Scientist: The target is a CopG family transcriptional regulator from the Asgard group, and our sequence may be only one domain of it. Proteins of this family typically bind DNA. The binder is an 83-residue minibinder.

Target sequence: MYDEPKMEKLTINLPPVEIARIDVLVEAGLYPSRTEFIRTSVRKTLDSHQKLIDQYFEESIFKEDIDEDSRYRRLTGLGMLGLSKKDLQKAIEEGIKYRIRVAGLLYLTNNITPELIDKGIESAKVYGIIRASPKNREALKKLRVKRE

Starting binder sequence: GGPPIFLHLFQKGDFFYLRMRAVDVRGKVEIEEVRALASDKEGTRRKFISAARDFLAKYLEPDDAEQMLPVFIEELDAFLAAN

This is the structural model for those sequences.
Amino acid sequence: MYDEPKMEKLTINLPPVEIARIDVLVEAGLYPSRTEFIRTSVRKTLDSHQKLIDQYFEESIFKEDIDEDSRYRRLTGLGMLGLSKKDLQKAIEEGIKYRIRVAGLLYLTNNITPELIDKGIESAKVYGIIRASPKNREALKKLRVKRE
Amino acid sequence: GGPPIFLHLFQKGDFFYLRMRAVDVRGKVEIEEVRALASDKEGTRRKFISAARDFLAKYLEPDDAEQMLPVFIEELDAFLAAN
Repeated sequence: MYDEPKMEKLTINLPPVEIARIDVLVEAGLYPSRTEFIRTSVRKTLDSHQKLIDQYFEESIFKEDIDEDSRYRRLTGLGMLGLSKKDLQKAIEEGIKYRIRVAGLLYLTNNITPELIDKGIESAKVYGIIRASPKNREALKKLRVKRE
Repeated sequence: GGPPIFLHLFQKGDFFYLRMRAVDVRGKVEIEEVRALASDKEGTRRKFISAARDFLAKYLEPDDAEQMLPVFIEELDAFLAAN
């Protein structure tokens, strides 16, 4: 059993003529609703650009980004990122915090604690699934609240 | 201690490839292996497990590798089922 990502609300404005065209298609039975038309269109457009999205994240994976004055290390990419307790302990020992941006999966091993997360991770943005204990998932959420 | 581990399954033509990275905390040394897997789902799954197991064993302590591998396999299975 895995955690499912929550839907996020997006508000958009469309020209009335475009909304009317969508309504014609809904009335004709091609789509069940305005909402479903929009969701389908977004999915199709994203799929048509999948190679570009993949390339953008693959380039980011190959770039090392350590500021000479920096107290952080970027972990950015597509796919699956796994972090262990020792990863966080090593970062803390080196005076470094991780900045995480992953499209896919973030996994934290079960022996990680909220204290290690607070000390070793500056931020985590995950487009996808976070596999972590409830306490650790809450600790990751608190990092986002602290940021402006 | 082991470094953070990145696994990325990608497709080039009809073939699936696995990029595996061990990311140094200071970024001075980057360890990366890319392996050709297969063109079908079952072959891709089998070779993914073998390659990932070998890579994790090389850079992680046994306990960490044992925790990570099943999670990565579960995510792979979800990806293959969706595609």

Where does the binder sit?

Colleague: Mostly along the target strand from Arg73 to Ser84, with the helix carrying Lys86, Asp87, Lys90, Ala91 and Glu94 on one side, and Tyr98, Leu105, Tyr107 and Arg131 nearby. The binder's first strand pairs with the target strand through backbone hydrogen bonds from Ile5 and Leu7, while its second helix covers Tyr107 and Arg131. Both the structures and the binding changes come from a prediction model judging each interface; nothing here is measured. An edit is carried forward only when it is predicted to improve on the current lead.

Scientist: First candidate: Leu7→Gly + Val25→Glu. Leu7 pairs with the target's Met80 through its backbone, and loop residue Val25 rests on Lys90, Ala91 and Tyr98. Would you expect the edits to loosen the binder's hold?

Colleague: Yes, by a large margin in the predictions. Gly7 loses the backbone pairing, and Glu25 finds no steady partner. Perhaps a charged side chain suits that partly greasy patch poorly, but the two effects can't be separated.

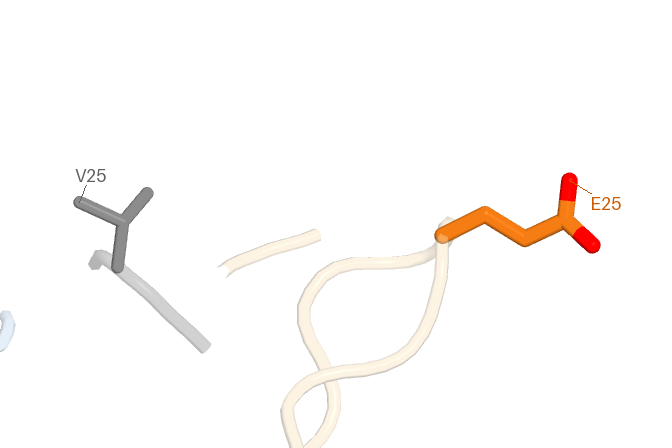
Close-up of Val25→Glu, with the old side chain gray, the new one orange, and no target residue (blue elsewhere) close enough to be drawn; the old binder is laid onto the new pose. Throughout, dashed lines are the polar contacts of just the one model drawn; the text counts only contacts that most of the models share.

Scientist: Next, Phe6→Thr + Asp64→Phe. Phe6, on the first strand, covers the target's Leu75, Thr76, Gly77, Leu81 and Val102; Asp64, on the second helix, touches Ser84. Does this candidate compromise predicted binding relative to the current lead?

Colleague: Yes, severely, by prediction. The model can't place either new side chain reliably, so there are no contacts to interpret. Threonine is much smaller than phenylalanine, which may leave the Leu75 and Leu81 area poorly covered.

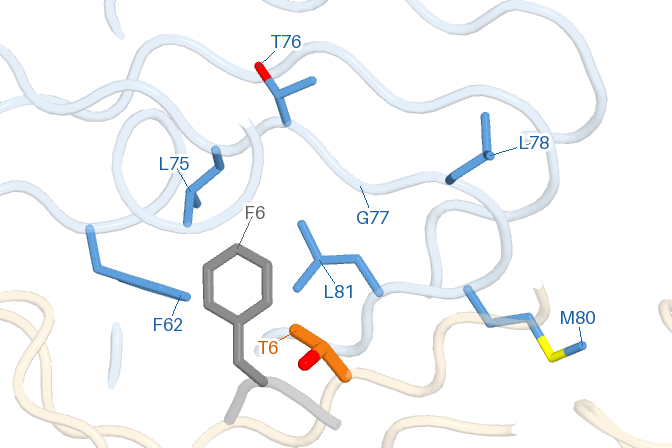
Close-up of Phe6→Thr with the target's Phe62, Leu75, Thr76, Gly77, Leu78, Met80 and Leu81.

Scientist: Then Lys28→Gly + Val71→Gln. Lys28 only grazes the target's Glu64, while Val71 on the second helix packs against Tyr107 and Arg131. Is this predicted to strengthen or weaken binding?

Colleague: Predicted to weaken it. Gln71 still packs on Tyr107 and adds hydrogen bonds to Arg131, yet the prediction drops. Its extra polarity may cost more than those bonds return, though the lost lysine could contribute too.

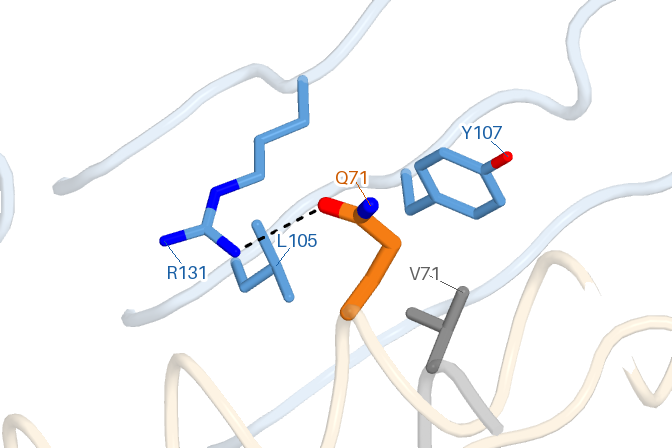
Close-up of Val71→Gln with the target's Leu105, Tyr107 and Arg131.

Scientist: What about Val25→Gln + Met68→Leu? Val25 has the contacts you described, and Met68 on the second helix spans the target's Gly82, Leu83, Ser84, Tyr107 and Thr109. Is it worth synthesizing if I'm after a stronger predicted hold?

Colleague: No, it is predicted to bind far less well. Neither new side chain has a trustworthy position, so the contacts can't say which edit does the damage. Glutamine's polarity at position 25 is one plausible cause.

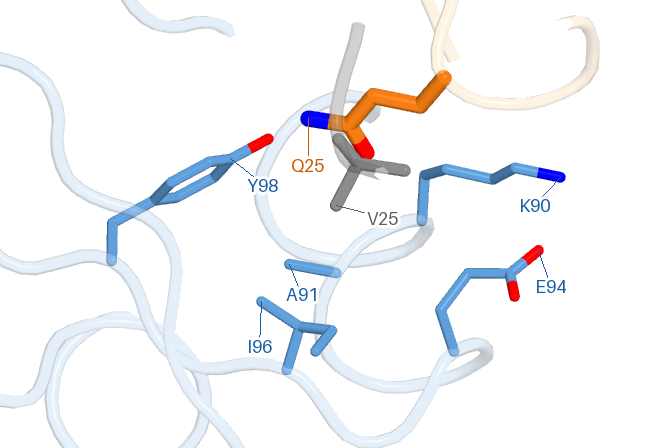
Close-up of Val25→Gln, laid onto the earlier design's pose, with the target's Lys90, Ala91, Glu94, Ile96 and Tyr98.

Scientist: Leu7→Tyr + Arg26→Leu comes next. Leu7 pairs with Met80 through its backbone; loop residue Arg26 forms a salt bridge with the target's Glu94. Do you expect a looser hold?

Colleague: Yes, the hold is predicted to loosen. Tyr7 keeps the backbone pairing and also packs on Met80, but Leu26 merely grazes Arg73. Losing the charge pair with Glu94 may matter, although the binder's Gln67 also loses its packing on Tyr107.

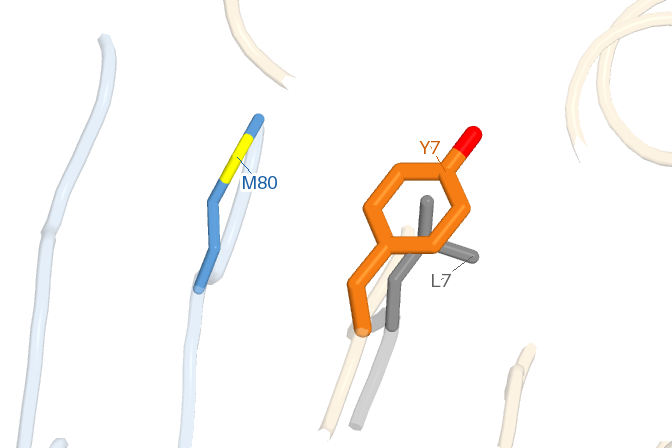
Close-up of Leu7→Tyr with the target's Met80; the old binder is laid onto the new pose.

Scientist: Now Leu7→Met + Lys28→Glu, with Leu7 paired to Met80 and Lys28 just brushing Glu64. Does that compromise predicted binding relative to the current lead?

Colleague: No, it is predicted to match it, so the lead stays. Met7 preserves the backbone pairing, and Glu28 has no steady contact. Methionine is similar to leucine in size and greasiness, which probably explains the tolerance there.

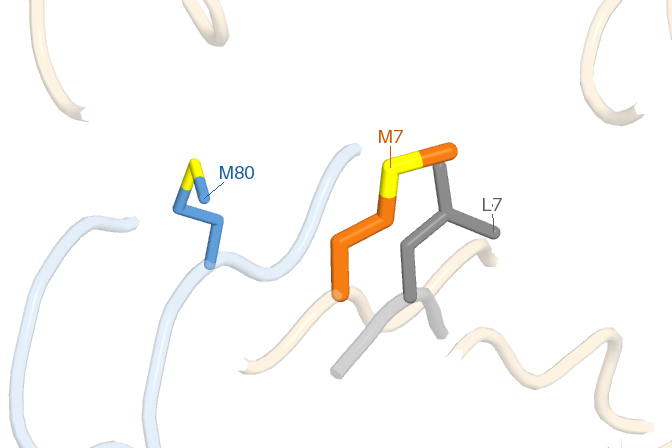
Close-up of Leu7→Met with the target's Met80.

Scientist: Phe6→Tyr + Arg19→Gln: Phe6 covers the Leu75 to Leu81 stretch and Val102, and Arg19 on the second strand has a salt bridge with the target's Glu58. Is binding predicted stronger or weaker?

Colleague: Predicted weaker. Tyr6 keeps most of the packing and hydrogen-bonds to the backbone of Thr76, but loses Val102. Gln19 has no steady contact. The uncharged glutamine cannot replace the salt bridge, but the contacts don't show which edit is responsible.

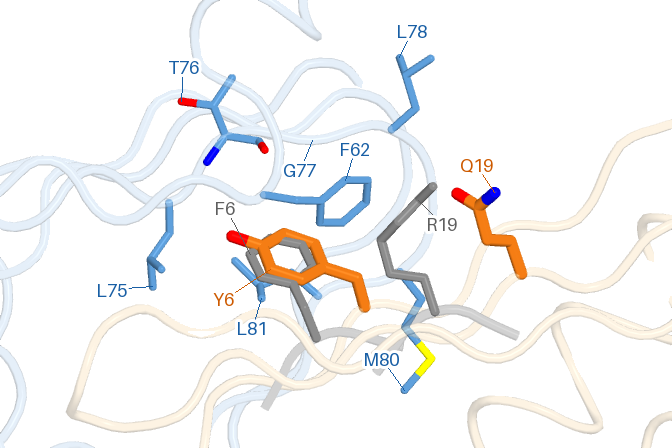
Close-up of Phe6→Tyr + Arg19→Gln with the target's Phe62, Leu75, Thr76, Gly77, Leu78, Met80 and Leu81.

Scientist: And Gly27→Tyr + Val71→Phe? Gly27 lies close to Glu64 and Arg73 without real packing; Val71 packs on Tyr107 and Arg131. Worth synthesizing?

Colleague: Probably not; its predicted binding is weaker than the lead's. Phe71 keeps both of valine's partners, and Tyr27 gains only a faint touch on Asp65. The binder's Met68 loses Ser84 and Thr109, so a bulkier side chain may be disturbing its neighbors.

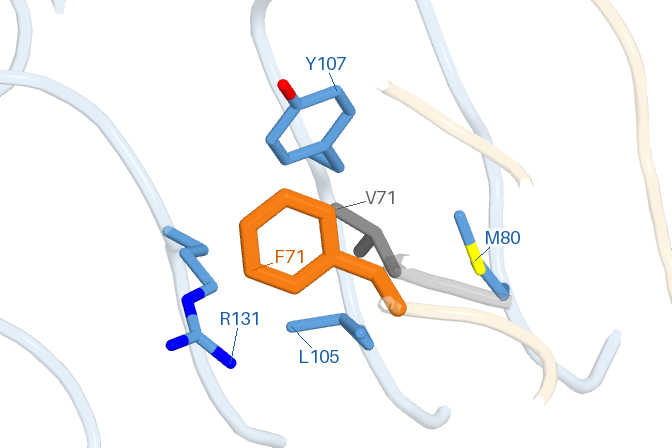
Close-up of Val71→Phe with the target's Met80, Leu105, Tyr107 and Arg131.

Scientist: Asp64→Thr + Phe72→Gln touches the second helix twice. Asp64 contacts Ser84, and Phe72 packs on Met80, Gly82 and Leu105. Would you expect the hold to loosen?

Colleague: Yes, greatly, according to the model. Thr64 hardly reaches Ser84 and Thr109, while Gln72 retains only Met80. Swapping a large aromatic for a polar side chain likely hurts beside Met80 and Leu105, but Asp64 changes as well.

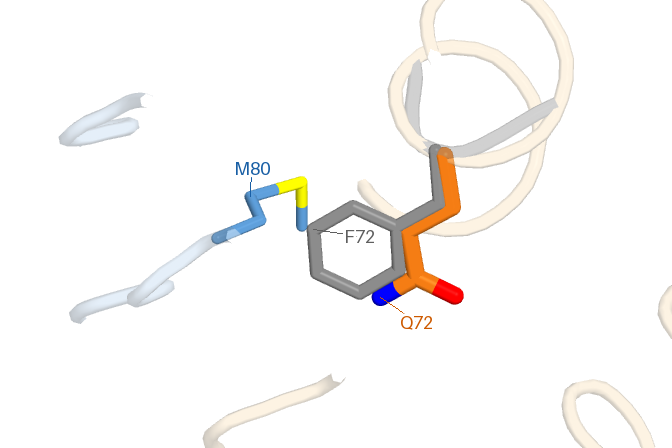
Close-up of Phe72→Gln with the target's Met80; the old binder is laid onto the new pose.

Scientist: Phe6→Gln + Val23→Glu puts polar groups on two strands. Phe6 has its broad packing, and Val23 sits on Leu75. Does this compromise predicted binding against the current lead?

Colleague: Yes, badly, by prediction. Gln6 packs only on Leu81. Glu23 gains a salt bridge with Arg73 but gives up Leu75. That new charge pair evidently doesn't offset the greasy contact lost across the two positions.

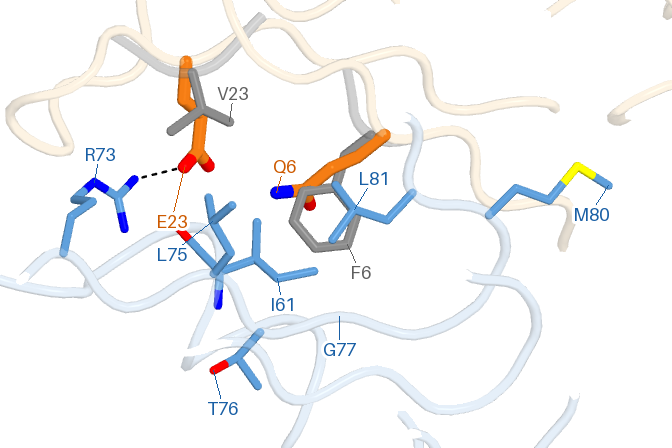
Close-up of Phe6→Gln + Val23→Glu with the target's Ile61, Arg73, Leu75, Thr76, Gly77, Met80 and Leu81.

Scientist: Consider Arg19→Glu + Met68→Ile. Arg19 has its salt bridge with Glu58, and Met68 spans Gly82, Leu83, Ser84, Tyr107 and Thr109. Predicted stronger or weaker?

Colleague: Predicted stronger, so both edits carry forward into a new current lead. Glu19 has no steady contact, and Ile68 holds Gly82, Tyr107 and Thr109 while releasing Leu83 and Ser84. Listed contacts mostly shrink, so they don't explain the gain; at best, isoleucine keeps position 68 greasy.

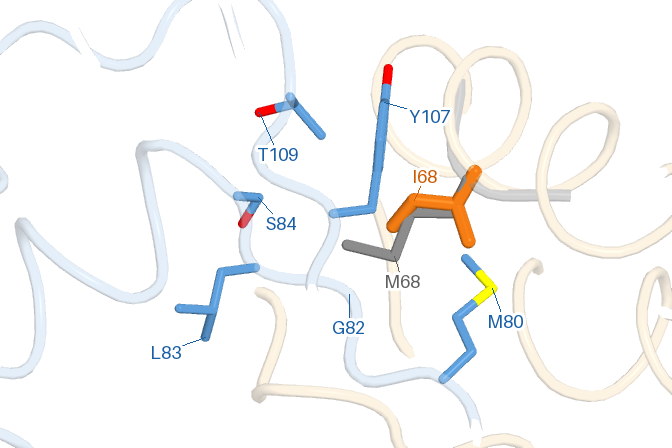
Close-up of Met68→Ile with the target's Met80, Gly82, Leu83, Ser84, Tyr107 and Thr109.

Scientist: On that lead, Ile5→Tyr + Val25→Gln. Ile5 pairs with Gly82 through its backbone; Val25 now packs on Lys90, Ala91, Glu94 and Ile96, with a backbone hydrogen bond to Arg73. Worth making?

Colleague: No, the model expects a much weaker hold. Tyr5 keeps its pairing and packs on Gly82, but Gln25 retains only a faint touch on Lys90. Glutamine is more polar than valine, which may weaken its grip beside Ala91 and Ile96.

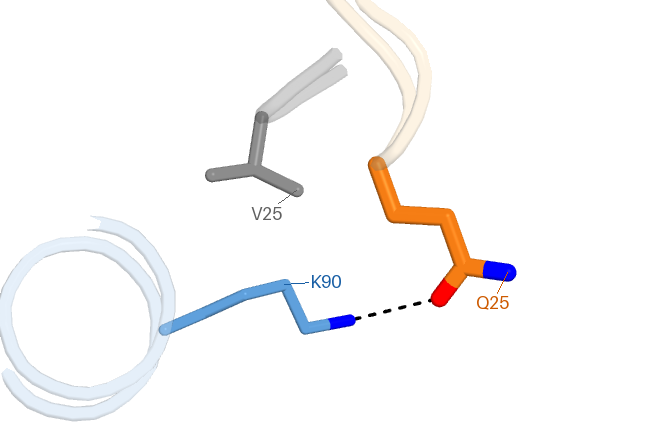
Close-up of Val25→Gln with the target's Lys90; the old binder is laid onto the new pose.

Scientist: Pro4→Ile + Arg26→Tyr, then. Pro4, in the loop before the first strand, packs on Leu75, Leu83, Asp87 and Tyr98. Arg26 has a salt bridge with Glu94 and a backbone hydrogen bond to Arg73. Do you expect a looser hold?

Colleague: Yes, much looser in the predictions. Ile4 keeps every partner and adds Leu81; Tyr26 packs on Lys90 and Glu94 and hydrogen-bonds to Glu94. The salt bridge is gone, but these contacts don't account for so large a drop.

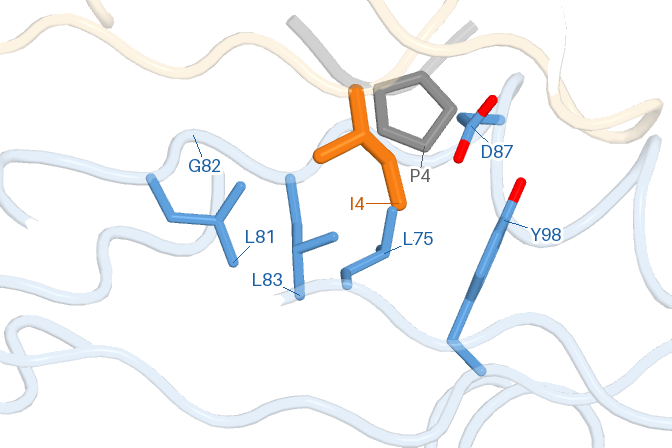
Close-up of Pro4→Ile with the target's Leu75, Leu81, Gly82, Leu83, Asp87 and Tyr98.

Scientist: Arg26→Ile + Gly27→Glu also removes that arginine, and Gly27 only brushes Glu64 and Arg73. Does it compromise predicted binding relative to the current lead?

Colleague: No, it is predicted to match it, and the lead stays. Ile26 packs on Glu94 without the salt bridge, and Glu27 remains near Arg73. The charge pair at 26 therefore looks dispensable, at least in this combination.

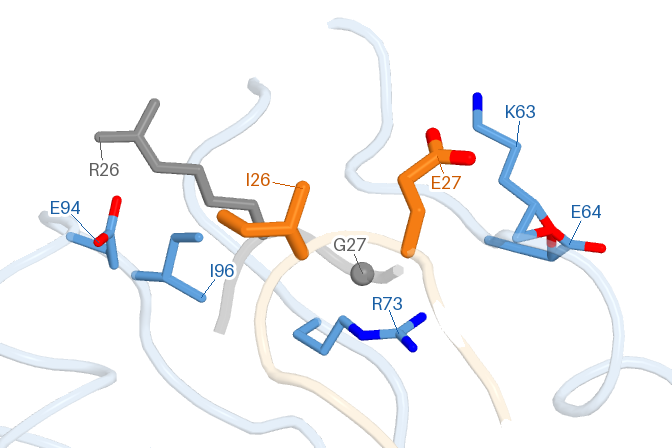
Close-up of Arg26→Ile + Gly27→Glu with the target's Lys63, Glu64, Arg73, Glu94 and Ile96.

Scientist: Leu7→Tyr returns with Gln67→Met. Leu7 pairs with Met80, and Gln67 on the second helix hydrogen-bonds to Tyr107 and to the backbone of Asn110, packing on both and on Thr109. Is binding predicted stronger or weaker?

Colleague: Predicted far weaker. Tyr7 keeps its pairing and packs on Met80. Met67 packs on Thr109 and Asn111, but its side chain can't replace glutamine's hydrogen bonds. That is a likely cause, though Tyr7 may share the blame.

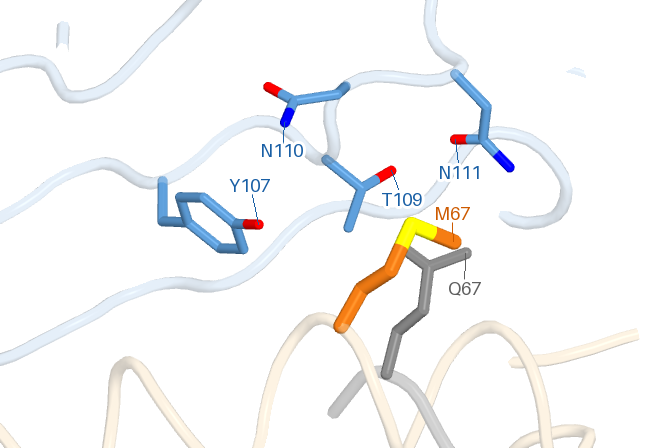
Close-up of Gln67→Met with the target's Tyr107, Thr109, Asn110 and Asn111.

Scientist: Phe6→Ile + Phe72→Trp: Phe6 covers Leu75, Thr76, Gly77 and Leu81, while Phe72 in this lead only skims Met80. Worth synthesizing?

Colleague: Probably not, since the predicted hold is weaker. Trp72 packs more firmly on Met80, but Ile6 keeps only Leu81. Isoleucine is greasy yet smaller and not aromatic, so it may cover too little of the strand.

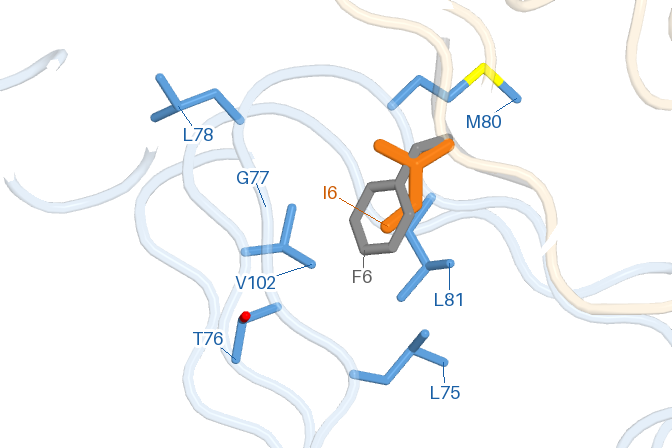
Close-up of Phe6→Ile with the target's Leu75, Thr76, Gly77, Leu78, Met80, Leu81 and Val102.

Scientist: How about Pro4→Ser + Leu7→Asn? Pro4 packs on Leu75, Leu83, Asp87 and Tyr98; Leu7 has its backbone pairing with Met80. Would you expect the hold to loosen?

Colleague: Yes, by a wide margin in the model. Ser4 packs only on Leu75, though its backbone hydrogen-bonds to Asp87, and Asn7 keeps the pairing. Serine is small and polar, a probable handicap among Leu75, Leu83 and Tyr98.

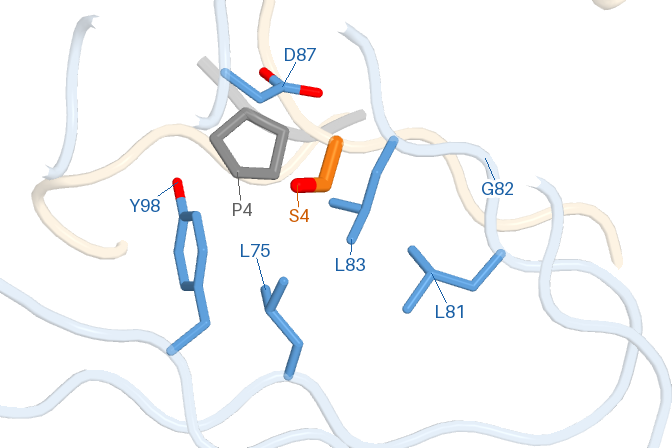
Close-up of Pro4→Ser with the target's Leu75, Leu81, Gly82, Leu83, Asp87 and Tyr98.

Scientist: Pro3→Tyr + Leu37→Pro. Pro3 comes near Asp87 without firm contact, and Leu37, on the third strand, has no steady target contact. Does this compromise predicted binding against the current lead?

Colleague: No, it's a predicted improvement, and both edits carry forward. Tyr3 and neighboring Gly2 each gain a backbone hydrogen bond to Asp87. Proline's backbone has less capacity for hydrogen bonding than tyrosine's, which may help explain this. Pro37 still touches nothing, so its share is unknown.

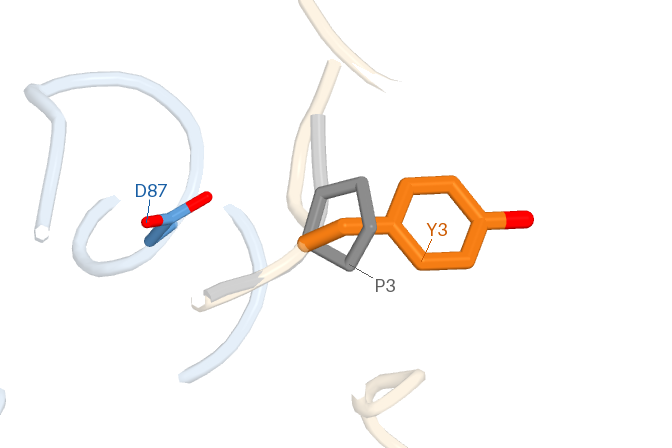
Close-up of Pro3→Tyr with the target's Asp87.

Scientist: With those in place, Glu74→Asp + Ala78→Ile. Glu74 has a salt bridge with Arg131, and Ala78, further along the second helix, lies near Pro5. Is binding predicted stronger or weaker?

Colleague: Neither; predicted binding stays about the same, so the lead is unchanged. Asp74 keeps the salt bridge, as its matching charge would suggest, and Ile78 packs on the target's Met7 without a predicted benefit.

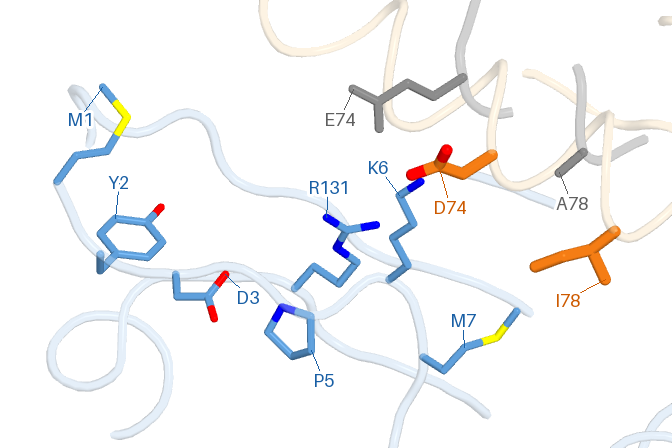
Close-up of Glu74→Asp + Ala78→Ile with the target's Met1, Tyr2, Asp3, Pro5, Lys6, Met7 and Arg131.

Scientist: Which design finishes best?

Colleague: The lead carrying Pro3→Tyr, Arg19→Glu, Leu37→Pro and Met68→Ile, with a large predicted gain over the start.

Final binder sequence: GGYPIFLHLFQKGDFFYLEMRAVDVRGKVEIEEVRAPASDKEGTRRKFISAARDFLAKYLEPDDAEQILPVFIEELDAFLAAN

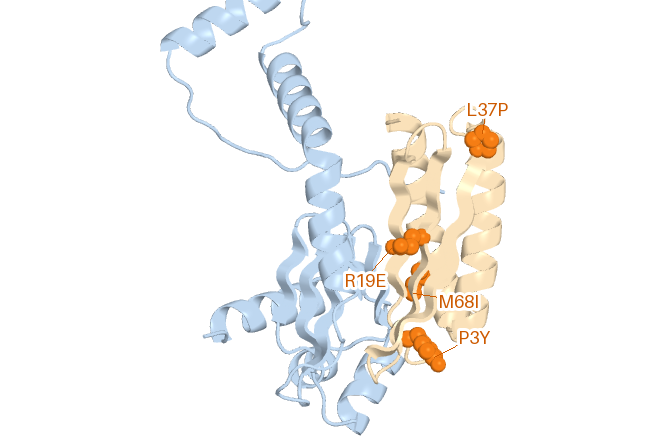
The whole final complex, target pale blue and binder pale orange, with the side chains that differ from the start as orange spheres.

Scientist: So what does this target want from a binder?

Colleague: The predictions favor a first strand that pairs with Met80 and Gly82, with phenylalanine at position 6 over Leu75 to Leu81; threonine, glutamine, isoleucine and tyrosine all came with predicted losses. At position 7, leucine or methionine looks suitable, while glycine loses the pairing. Proline at 4 and valine at 25 are best kept, and polar replacements at 25 are best avoided.

On the second helix, they favor valine at 71, a greasy residue at 68, with isoleucine the best supported, and glutamine at 67 for Tyr107 and Asn110. An acid at 74 suits Arg131. Near Asp87, backbone hydrogen bonds from positions 2 and 3 look useful. The salt bridges from Arg19 and Arg26 seem less essential. Every candidate paired two edits, so these are leanings about single positions, and whether any of these designs truly binds remains unknown.